User: One phenylalanine stands out in this site, an aromatic ring among alanines and acidic residues. The target is an LppP/LprE family lipoprotein from Curtobacterium, and the binder is a nanobody. Both are numbered sequentially along the chains shown.
Target: MTETVTAPPSVAASTPTPTPTPTCGPTSGAEAAAAGIAALPLPAGLEDAKWDAANADYSGYDACAPLSWSVVEPEFATAGSPYAILLFHEGRYLGTATAEQYAFEPTIERRSESAVTVTYKFAKAGEPNAAPSGRTTATFTWNDETGRVDMTGDTPPAQ
Starting nanobody: QVQLQESGGGLVQAGGSLRLSCAASGRTDSVYAYGWFRKAPGKEREFVAAINLIDDYIYYADSVKGRFAFSRDNAKNTVYLQMNSLKPEDTAVYYCVARPLRVTRSEPSDGLNYWGQGTQVTVSS

Computed backbone of the complex, before any changes:
Amino acid sequence: MTETVTAPPSVAASTPTPTPTPTCGPTSGAEAAAAGIAALPLPAGLEDAKWDAANADYSGYDACAPLSWSVVEPEFATAGSPYAILLFHEGRYLGTATAEQYAFEPTIERRSESAVTVTYKFAKAGEPNAAPSGRTTATFTWNDETGRVDMTGDTPPAQ
Amino acid sequence: QVQLQESGGGLVQAGGSLRLSCAASGRTDSVYAYGWFRKAPGKEREFVAAINLIDDYIYYADSVKGRFAFSRDNAKNTVYLQMNSLKPEDTAVYYCVARPLRVTRSEPSDGLNYWGQGTQVTVSS
Repeated sequence: MTETVTAPPSVAASTPTPTPTPTCGPTSGAEAAAAGIAALPLPAGLEDAKWDAANADYSGYDACAPLSWSVVEPEFATAGSPYAILLFHEGRYLGTATAEQYAFEPTIERRSESAVTVTYKFAKAGEPNAAPSGRTTATFTWNDETGRVDMTGDTPPAQ
Repeated sequence: QVQLQESGGGLVQAGGSLRLSCAASGRTDSVYAYGWFRKAPGKEREFVAAINLIDDYIYYADSVKGRFAFSRDNAKNTVYLQMNSLKPEDTAVYYCVARPLRVTRSEPSDGLNYWGQGTQVTVSS
């Protein structure tokens, strides 16, 4: 059986369906977060510290995604330092994921273009800050209907 | 990598003074902040003072403001902590810390800092 290879059609329609122009924020997470970090209040007991914009983790930032994130900690953060999770919609800073910033560096996994799951750590009673065994997860989802971020799951228990 | 060597600790009577030094060596060109922390027995390590080298901003814990002074000597790669009006609650091991820019994301944020070995300060009543 001989098969004739035909080049794929390259003819574009004369009236193309408009492709929406993506709405995208700044290319860099540092630029997108700068004003938000500068305005971010420090927790009680750390009023003289600085949020560490220079070493924040911008790897979760995506200028075009419905939901993306970055993580910032105070300068000289330790395991017990508060960590702020910054949220973005198409590169626009929305605020922090939670009103309270929790101790221990969280891990964050993208679930979709619109959703991320945060695994928080916490020290159970009597545990040292070097070995927190407590874990809880929360999922944050951009809701196109409301223009807001919804949270499901749990944040760390009150100390 | 950055190495930090503290000196100047010792035993002093309440109301006295000490000056701590921290000499930095190694790959210091990426360090953008230096600080001092202290750890007393039974307490978590606590912030004392720091400088951000980008804007030369110096800041202190409330418990030491007005008594401690942070300074540095760029030519010697050395930072200092002048401690005046010492109190028994200032008794601790004092650690110098250097914070470089983060190189990779595989490194935990709390492991980014370089710490000295510490110098003991003991304030007797």
What meets that ring, and how are changes judged?

Model: The ring is the target's Phe76. In the starting model, the nanobody's Ala33, Phe37, Val97, Arg99 and Asn113 lie against it. Around it sit the target's Asp52, Glu73, Glu75 and Asp57, which face binder arginines, while the target's Lys50 is a positive spot near CDR2. Nothing here is measured in a lab: the structures are computed, and each effect is called from a structure prediction model's own score for the interface.

User: Start with Tyr32 in CDR1, Asn52 in CDR2 and Val103 in CDR3. What does Y32K + N52R + V103T do?

Model: This mutant is predicted to be damaging, so the starting design stays the best design so far. Tyr32 hydrogen-bonds to the target's Asp52 and Asn55 and also rests on Ala54. Asn52 hydrogen-bonds to the target's Glu75, and Val103 has no steady contact. The model gives no reliable pose for the mutant, so its new contacts can't be read. By charge alone, lysine and arginine should suit these acids, so the result is unexplained, and no single replacement can be blamed.

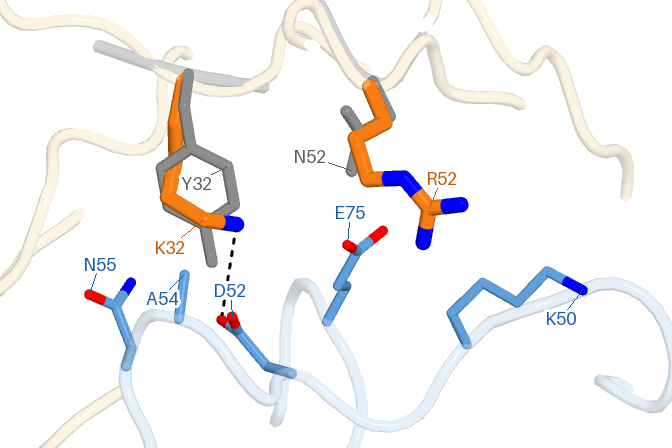
Close-up of Y32K and N52R near the target's Lys50, Asp52, Ala54, Asn55 and Glu75, with the old side chains gray, the new ones orange and the target's residues blue. The close-ups each come from a single predicted structure, whose polar contacts are dashed; some don't hold up in repeat predictions, and the text doesn't count them.

User: What about three CDR3 replacements, R99G + L101P + L112I?

Model: The model rates this mutant far less likely to bind, and it is dropped. Arg99 forms salt bridges with the target's Asp52 and Glu73 and lies along Glu75 and Phe76. Leu101 covers the target's Ala54, while Leu112 only grazes Asn55. The mutant's placement is too uncertain to compare contacts. One likely factor is that glycine has no charged side chain to answer those acids, but the three replacements are not separated.

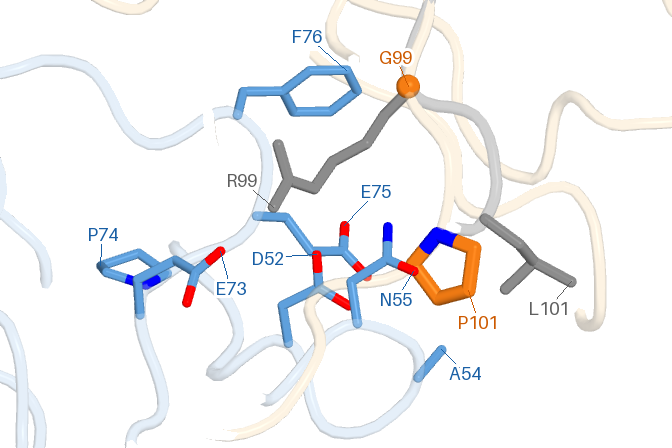
Close-up of R99G and L101P, laid onto the earlier design's pose, near the target's Asp52, Ala54, Asn55, Glu73, Pro74, Glu75 and Phe76.

User: Ala33 in CDR1 touches Phe76. Does a larger aromatic, A33F, suit that spot?

Model: It is predicted to weaken binding strongly, and the starting design is kept. Here the effect belongs to one replacement. Ala33 is a small residue resting on the target's Phe76, and the phenylalanine version has no trustworthy pose. The probable reason is size: two aromatic rings could stack in principle, but there may be no room for a second one here.

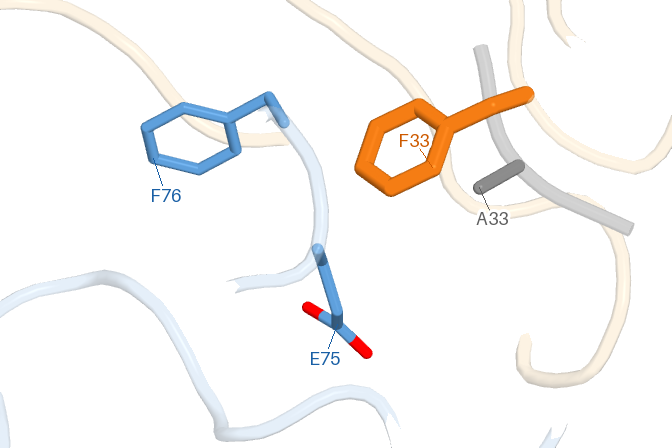
Close-up of A33F near the target's Glu75 and Phe76.

User: And N52F in CDR2, on its own?

Model: N52F is predicted to be highly deleterious, so Asn52 stays. In the starting model, Asn52 hydrogen-bonds to the target's Glu75. Phenylalanine's side chain can't make that bond and is also bulkier, which may be why the model loses confidence in the pose. The prediction doesn't say which of the two matters more.

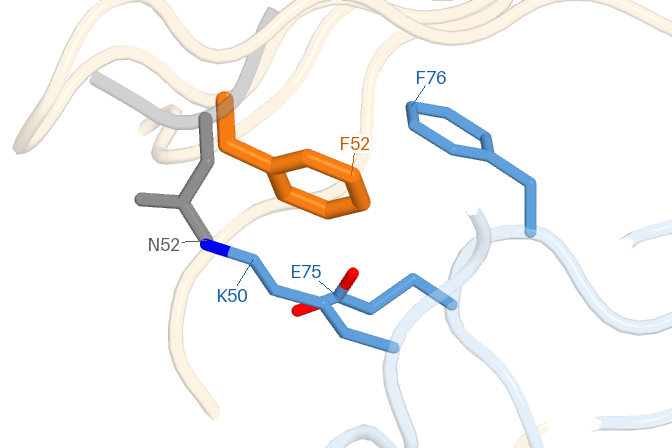
Close-up of N52F near the target's Lys50, Glu75 and Phe76.

User: Suppose Tyr32 becomes small instead, with two further CDR3 changes: Y32S + V103A + P108S?

Model: This one is predicted to be tolerated, with little change either way, and the starting design remains the reference. Ser32 keeps a hydrogen bond to the target's Asn55 but loses Tyr32's contacts with Asp52 and Ala54. Position 103 still has no steady contact, and position 108 still just brushes the target's Glu105. Elsewhere, Asn52 now lies against Glu75, while Arg102 loses its salt bridge with Glu73, Arg105 its hydrogen bond to the backbone of Ala56, and Asp110 its contact with Thr78. Those losses might be expected to cost more, and the contacts don't show what offsets them.

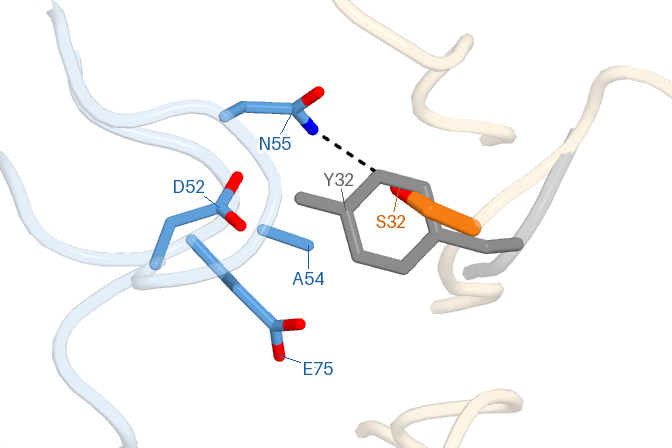
Close-up of Y32S near the target's Asp52, Ala54, Asn55 and Glu75.

User: Leu101 in CDR3 covers Ala54. What does L101S do alone?

Model: L101S is predicted to destabilize the complex, and Leu101 is retained. Leucine offers a greasy surface to the target's Ala54. Serine is smaller and polar, so it probably covers that alanine less well, although the mutant's own pose is too unsure to confirm this.

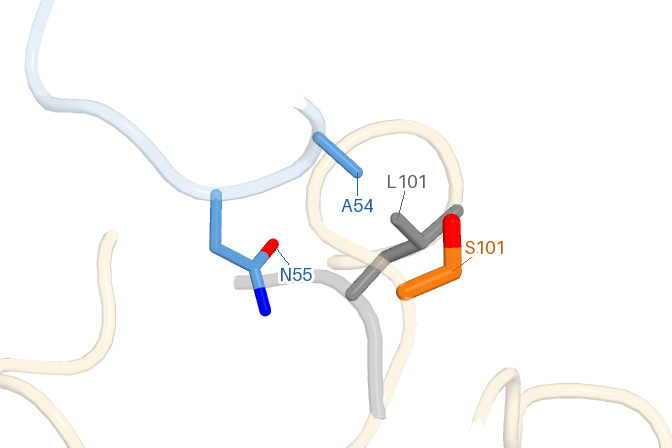
Close-up of L101S, laid onto the earlier design's pose, near the target's Ala54 and Asn55.

User: Now Y32K returns with different CDR3 partners: Y32K + T104D + D110E?

Model: It is predicted to be strongly advantageous, and all three replacements are carried forward in the new best design so far. The contacts don't account for the size of the gain. Lys32 and Asp104 make no steady contact, and Glu110 lies on the target's Thr78 and Ala79 just as Asp110 did. The backbone of Asp62 gains a hydrogen bond to the target's Asp48, while Asp55 loses its salt bridge with Lys50. A positive charge near the acidic patch may help, but Y32K also appears in the damaging first mutant, so its partners matter.

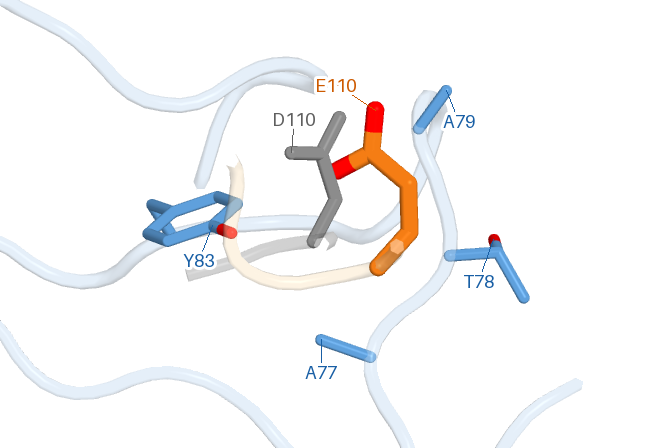
Close-up of D110E near the target's Ala77, Thr78, Ala79 and Tyr83.

User: On that design, what does Y34F + D55E + V103T + E107R do, across CDR1, CDR2 and CDR3?

Model: The model calls this mutant more likely to bind, so these four replacements join the best design so far. The visible changes are small. Phe34 skims the target's Phe76 as Tyr34 did, and Glu55 grazes Ala53 where Asp55 grazed Lys50. Positions 103 and 107 have no steady contact before or after. The contacts therefore leave the gain unexplained, and it can't be assigned to any one of the four.

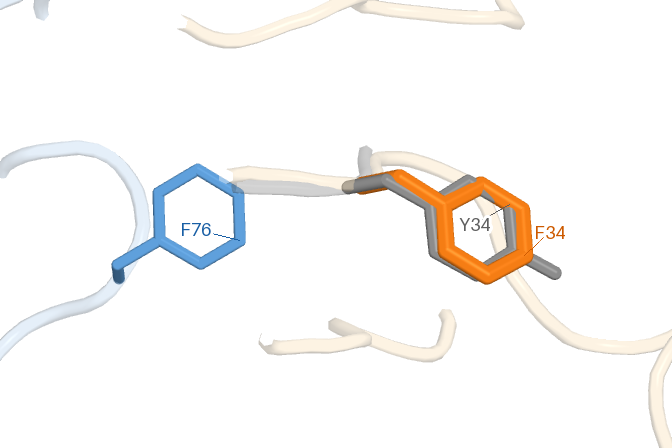
Close-up of Y34F near the target's Phe76.

User: What if three positions go back to their starting residues, alongside a CDR1 change: S30N + K32Y + E55D + E110D?

Model: This is predicted to be severely damaging, so the best design so far keeps Lys32, Glu55 and Glu110. In that design Lys32 forms salt bridges with the target's Asp52 and Glu75. Tyr32 brings back hydrogen bonds to Asp52 and Asn55, and Asp55 regains its salt bridge with Lys50. Against that, Asp110 loses its hold on Thr78, Phe47 and Ala61 come away from Asp48, and Ile54 leaves Ala54. Losing the lysine's charge beside two acids is a plausible part of the cost, though the replacements are tested only together.

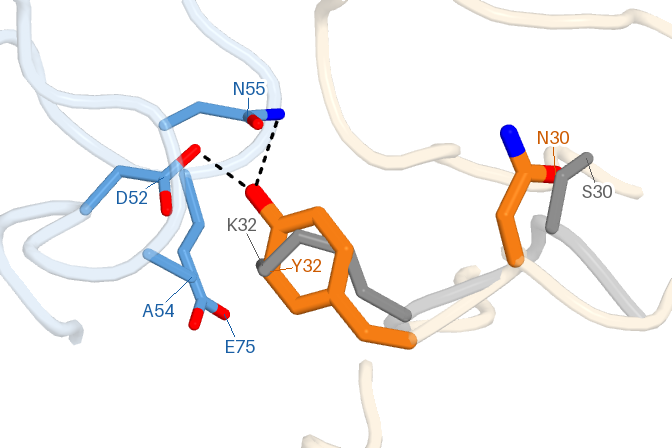
Close-up of K32Y and S30N near the target's Asp52, Ala54, Asn55 and Glu75.

User: How about F34R + Y59D + E110F, in CDR1, CDR2 and CDR3?

Model: The complex is predicted to be greatly destabilized, and the mutant is set aside. Tyr59 touches the target's Lys50 and Glu75 and hydrogen-bonds to Glu75. Asp59 gains a salt bridge with Lys50 but loses Glu75, perhaps because two acids repel each other. Arg34 loses the light touch on Phe76. Phe110 still covers Thr78 and Ala79 and reaches the target's Ala130 as well, so added contact there doesn't rescue the mutant.

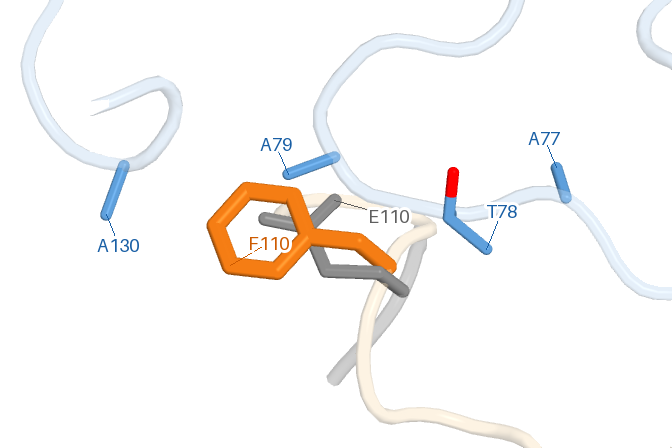
Close-up of E110F near the target's Ala77, Thr78, Ala79 and Ala130.

User: And F34L + G35Y + Y59P + R102L?

Model: It is predicted to be highly deleterious, and none of it is kept. Phe34 and Gly35 only skim the target's Phe76, but Tyr59 and Arg102 do more. Arg102 forms salt bridges with Glu73 and Glu105, lies against Asn55, and hydrogen-bonds to it through its own backbone. The mutant has no dependable pose. Leucine has no charge to pair with those acids, which could explain part of the loss, but the four replacements can't be told apart.

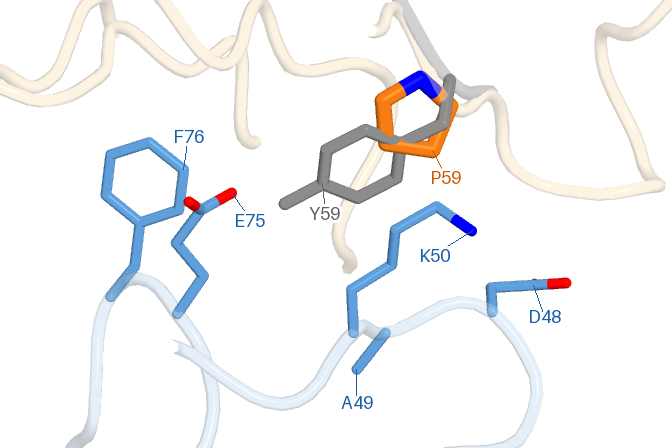
Close-up of Y59P, laid onto the earlier design's pose, near the target's Asp48, Ala49, Lys50, Glu75 and Phe76.

User: Consider the charged positions together: K32R + R99M + R102H + E110R?

Model: The model expects much weaker binding, so the best design so far is unchanged. Before the change, Lys32 pairs with the target's Asp52 and Glu75, Arg99 with Glu73, and Arg102 with Glu73 and Glu105. Glu110 rests on Thr78 and Ala79. No clear pose emerges afterwards. Methionine can't form a salt bridge, so losing Arg99's charge is a reasonable suspect. K32R keeps its charge, and its own effect is hidden by the others.

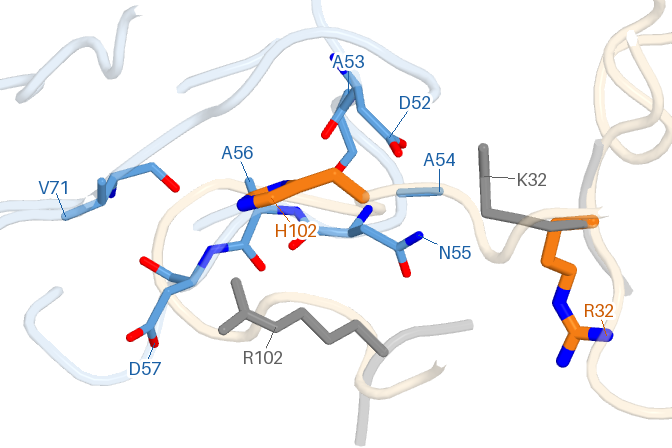
Close-up of R102H and K32R, laid onto the earlier design's pose, near the target's Asp52, Ala53, Ala54, Asn55, Ala56, Asp57 and Val71.

User: What does F34I + Y57F + R105N do?

Model: This mutant is predicted to be strongly damaging, and it is not adopted. In CDR3, Arg105 forms a salt bridge with the target's Asp57, and its side chain hydrogen-bonds to the backbone of Asn55 and Ala56. Tyr57 in CDR2 lies on Lys50, and Phe34 grazes Phe76. The new pose can't be trusted in detail. Asparagine is shorter and uncharged, so it can't replace the salt bridge to Asp57. That may be the main loss, but it isn't isolated.

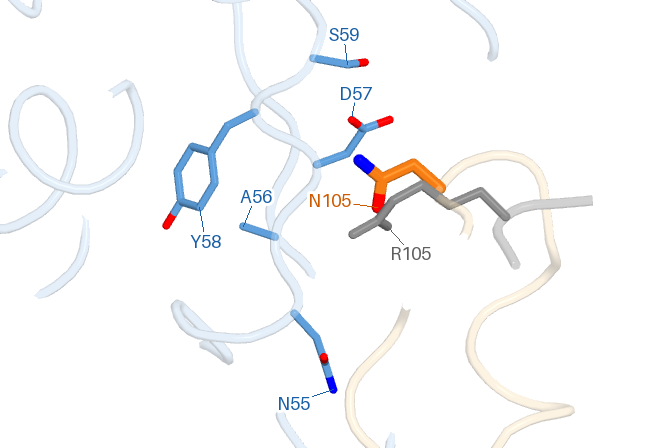
Close-up of R105N, laid onto the earlier design's pose, near the target's Asn55, Ala56, Asp57, Tyr58 and Ser59.

User: Next, one CDR3 replacement, P100T?

Model: P100T is predicted to be beneficial, and it enters the best design so far. As a single replacement, it earns the credit itself. Thr100 keeps the backbone hydrogen bond to the target's Asn55 that Pro100 made. The differences lie nearby: Arg99 now forms a salt bridge with Asp52 and lies against Glu75, and Ala33 also meets Glu75. Arg105 gives up its hydrogen bond to the backbone of Ala56. The gain plausibly comes from Arg99's positive charge engaging the acids more fully.

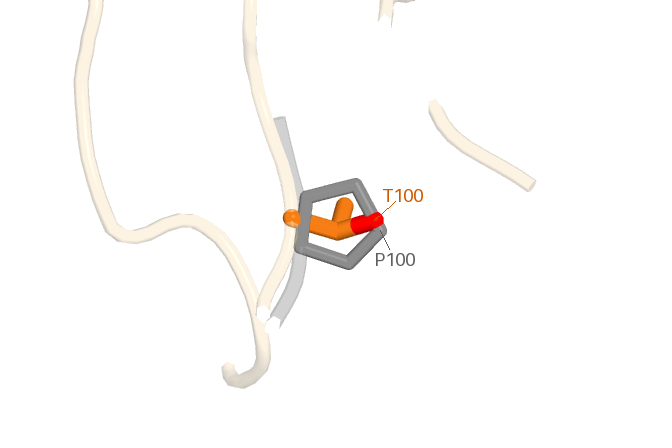
Close-up of P100T, where no target residue is close enough to be drawn.

User: And G35I + Y57H + V97W + L101I, on top of P100T?

Model: Binding is predicted to weaken sharply, and the design with Thr100 stands. Gly35 grazes the target's Phe76 and Val97 lies on it, while Tyr57 covers Lys50 and Leu101 skims Ala54 and Asn55. The mutant can't be placed with confidence. Tryptophan and isoleucine are much larger than valine and glycine, so crowding around Phe76 is a fair guess, but the replacements are not tested apart.

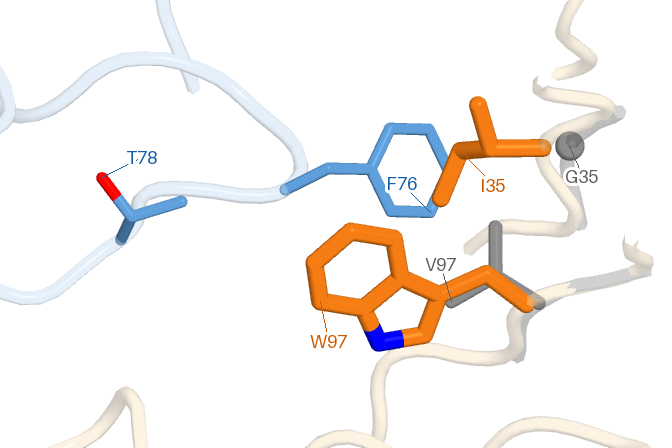
Close-up of V97W and G35I, laid onto the earlier design's pose, near the target's Phe76 and Thr78.

User: Which design is the best overall, then?

Model: It is the one that combines Y32K, Y34F, D55E, P100T, V103T, T104D, E107R and D110E. The model rates it far more likely to bind than the starting design.
Best design: QVQLQESGGGLVQAGGSLRLSCAASGRTDSVKAFGWFRKAPGKEREFVAAINLIEDYIYYADSVKGRFAFSRDNAKNTVYLQMNSLKPEDTAVYYCVARTLRTDRSRPSEGLNYWGQGTQVTVSS

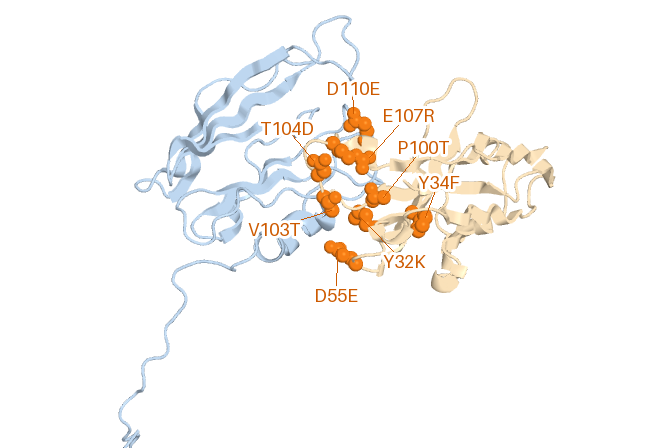
The whole complex of the best design, with the target pale blue, the nanobody pale orange and the side chains that differ from the start shown as orange spheres.

User: So what does this target want from a binder?

Model: The predictions favor positive charge facing the target's acids. Arg99 pairs with Asp52 and Glu73, Arg102 with Glu73 and Glu105, Arg105 with Asp57 and Glu105, and Lys32 with Asp52 and Glu75. Every mutant that removes one of these arginines fares far worse, though always with other replacements present. Lysine at 32 does well in one combination and poorly in another, so it depends on its surroundings.

Around Phe76, they favor small residues. Ala33 should stay small, since A33F alone is strongly damaging; keeping Gly35 and Val97 is sensible but less certain. At 101, leucine suits Ala54 better than serine does. At 52, asparagine is favored over phenylalanine, and at 100, threonine over proline. Each of those comparisons rests on a single replacement.

Tyr59, which reaches Lys50 and Glu75, and Tyr57, which lies on Lys50, are best left as tyrosines, and Glu110 suits Thr78 and Ala79, but these positions are tested only in combinations. What to avoid is extra bulk at position 33, lost positive charge opposite the acids, and, more tentatively, a new acid beside Glu75. Whether any of these designs really binds remains unknown.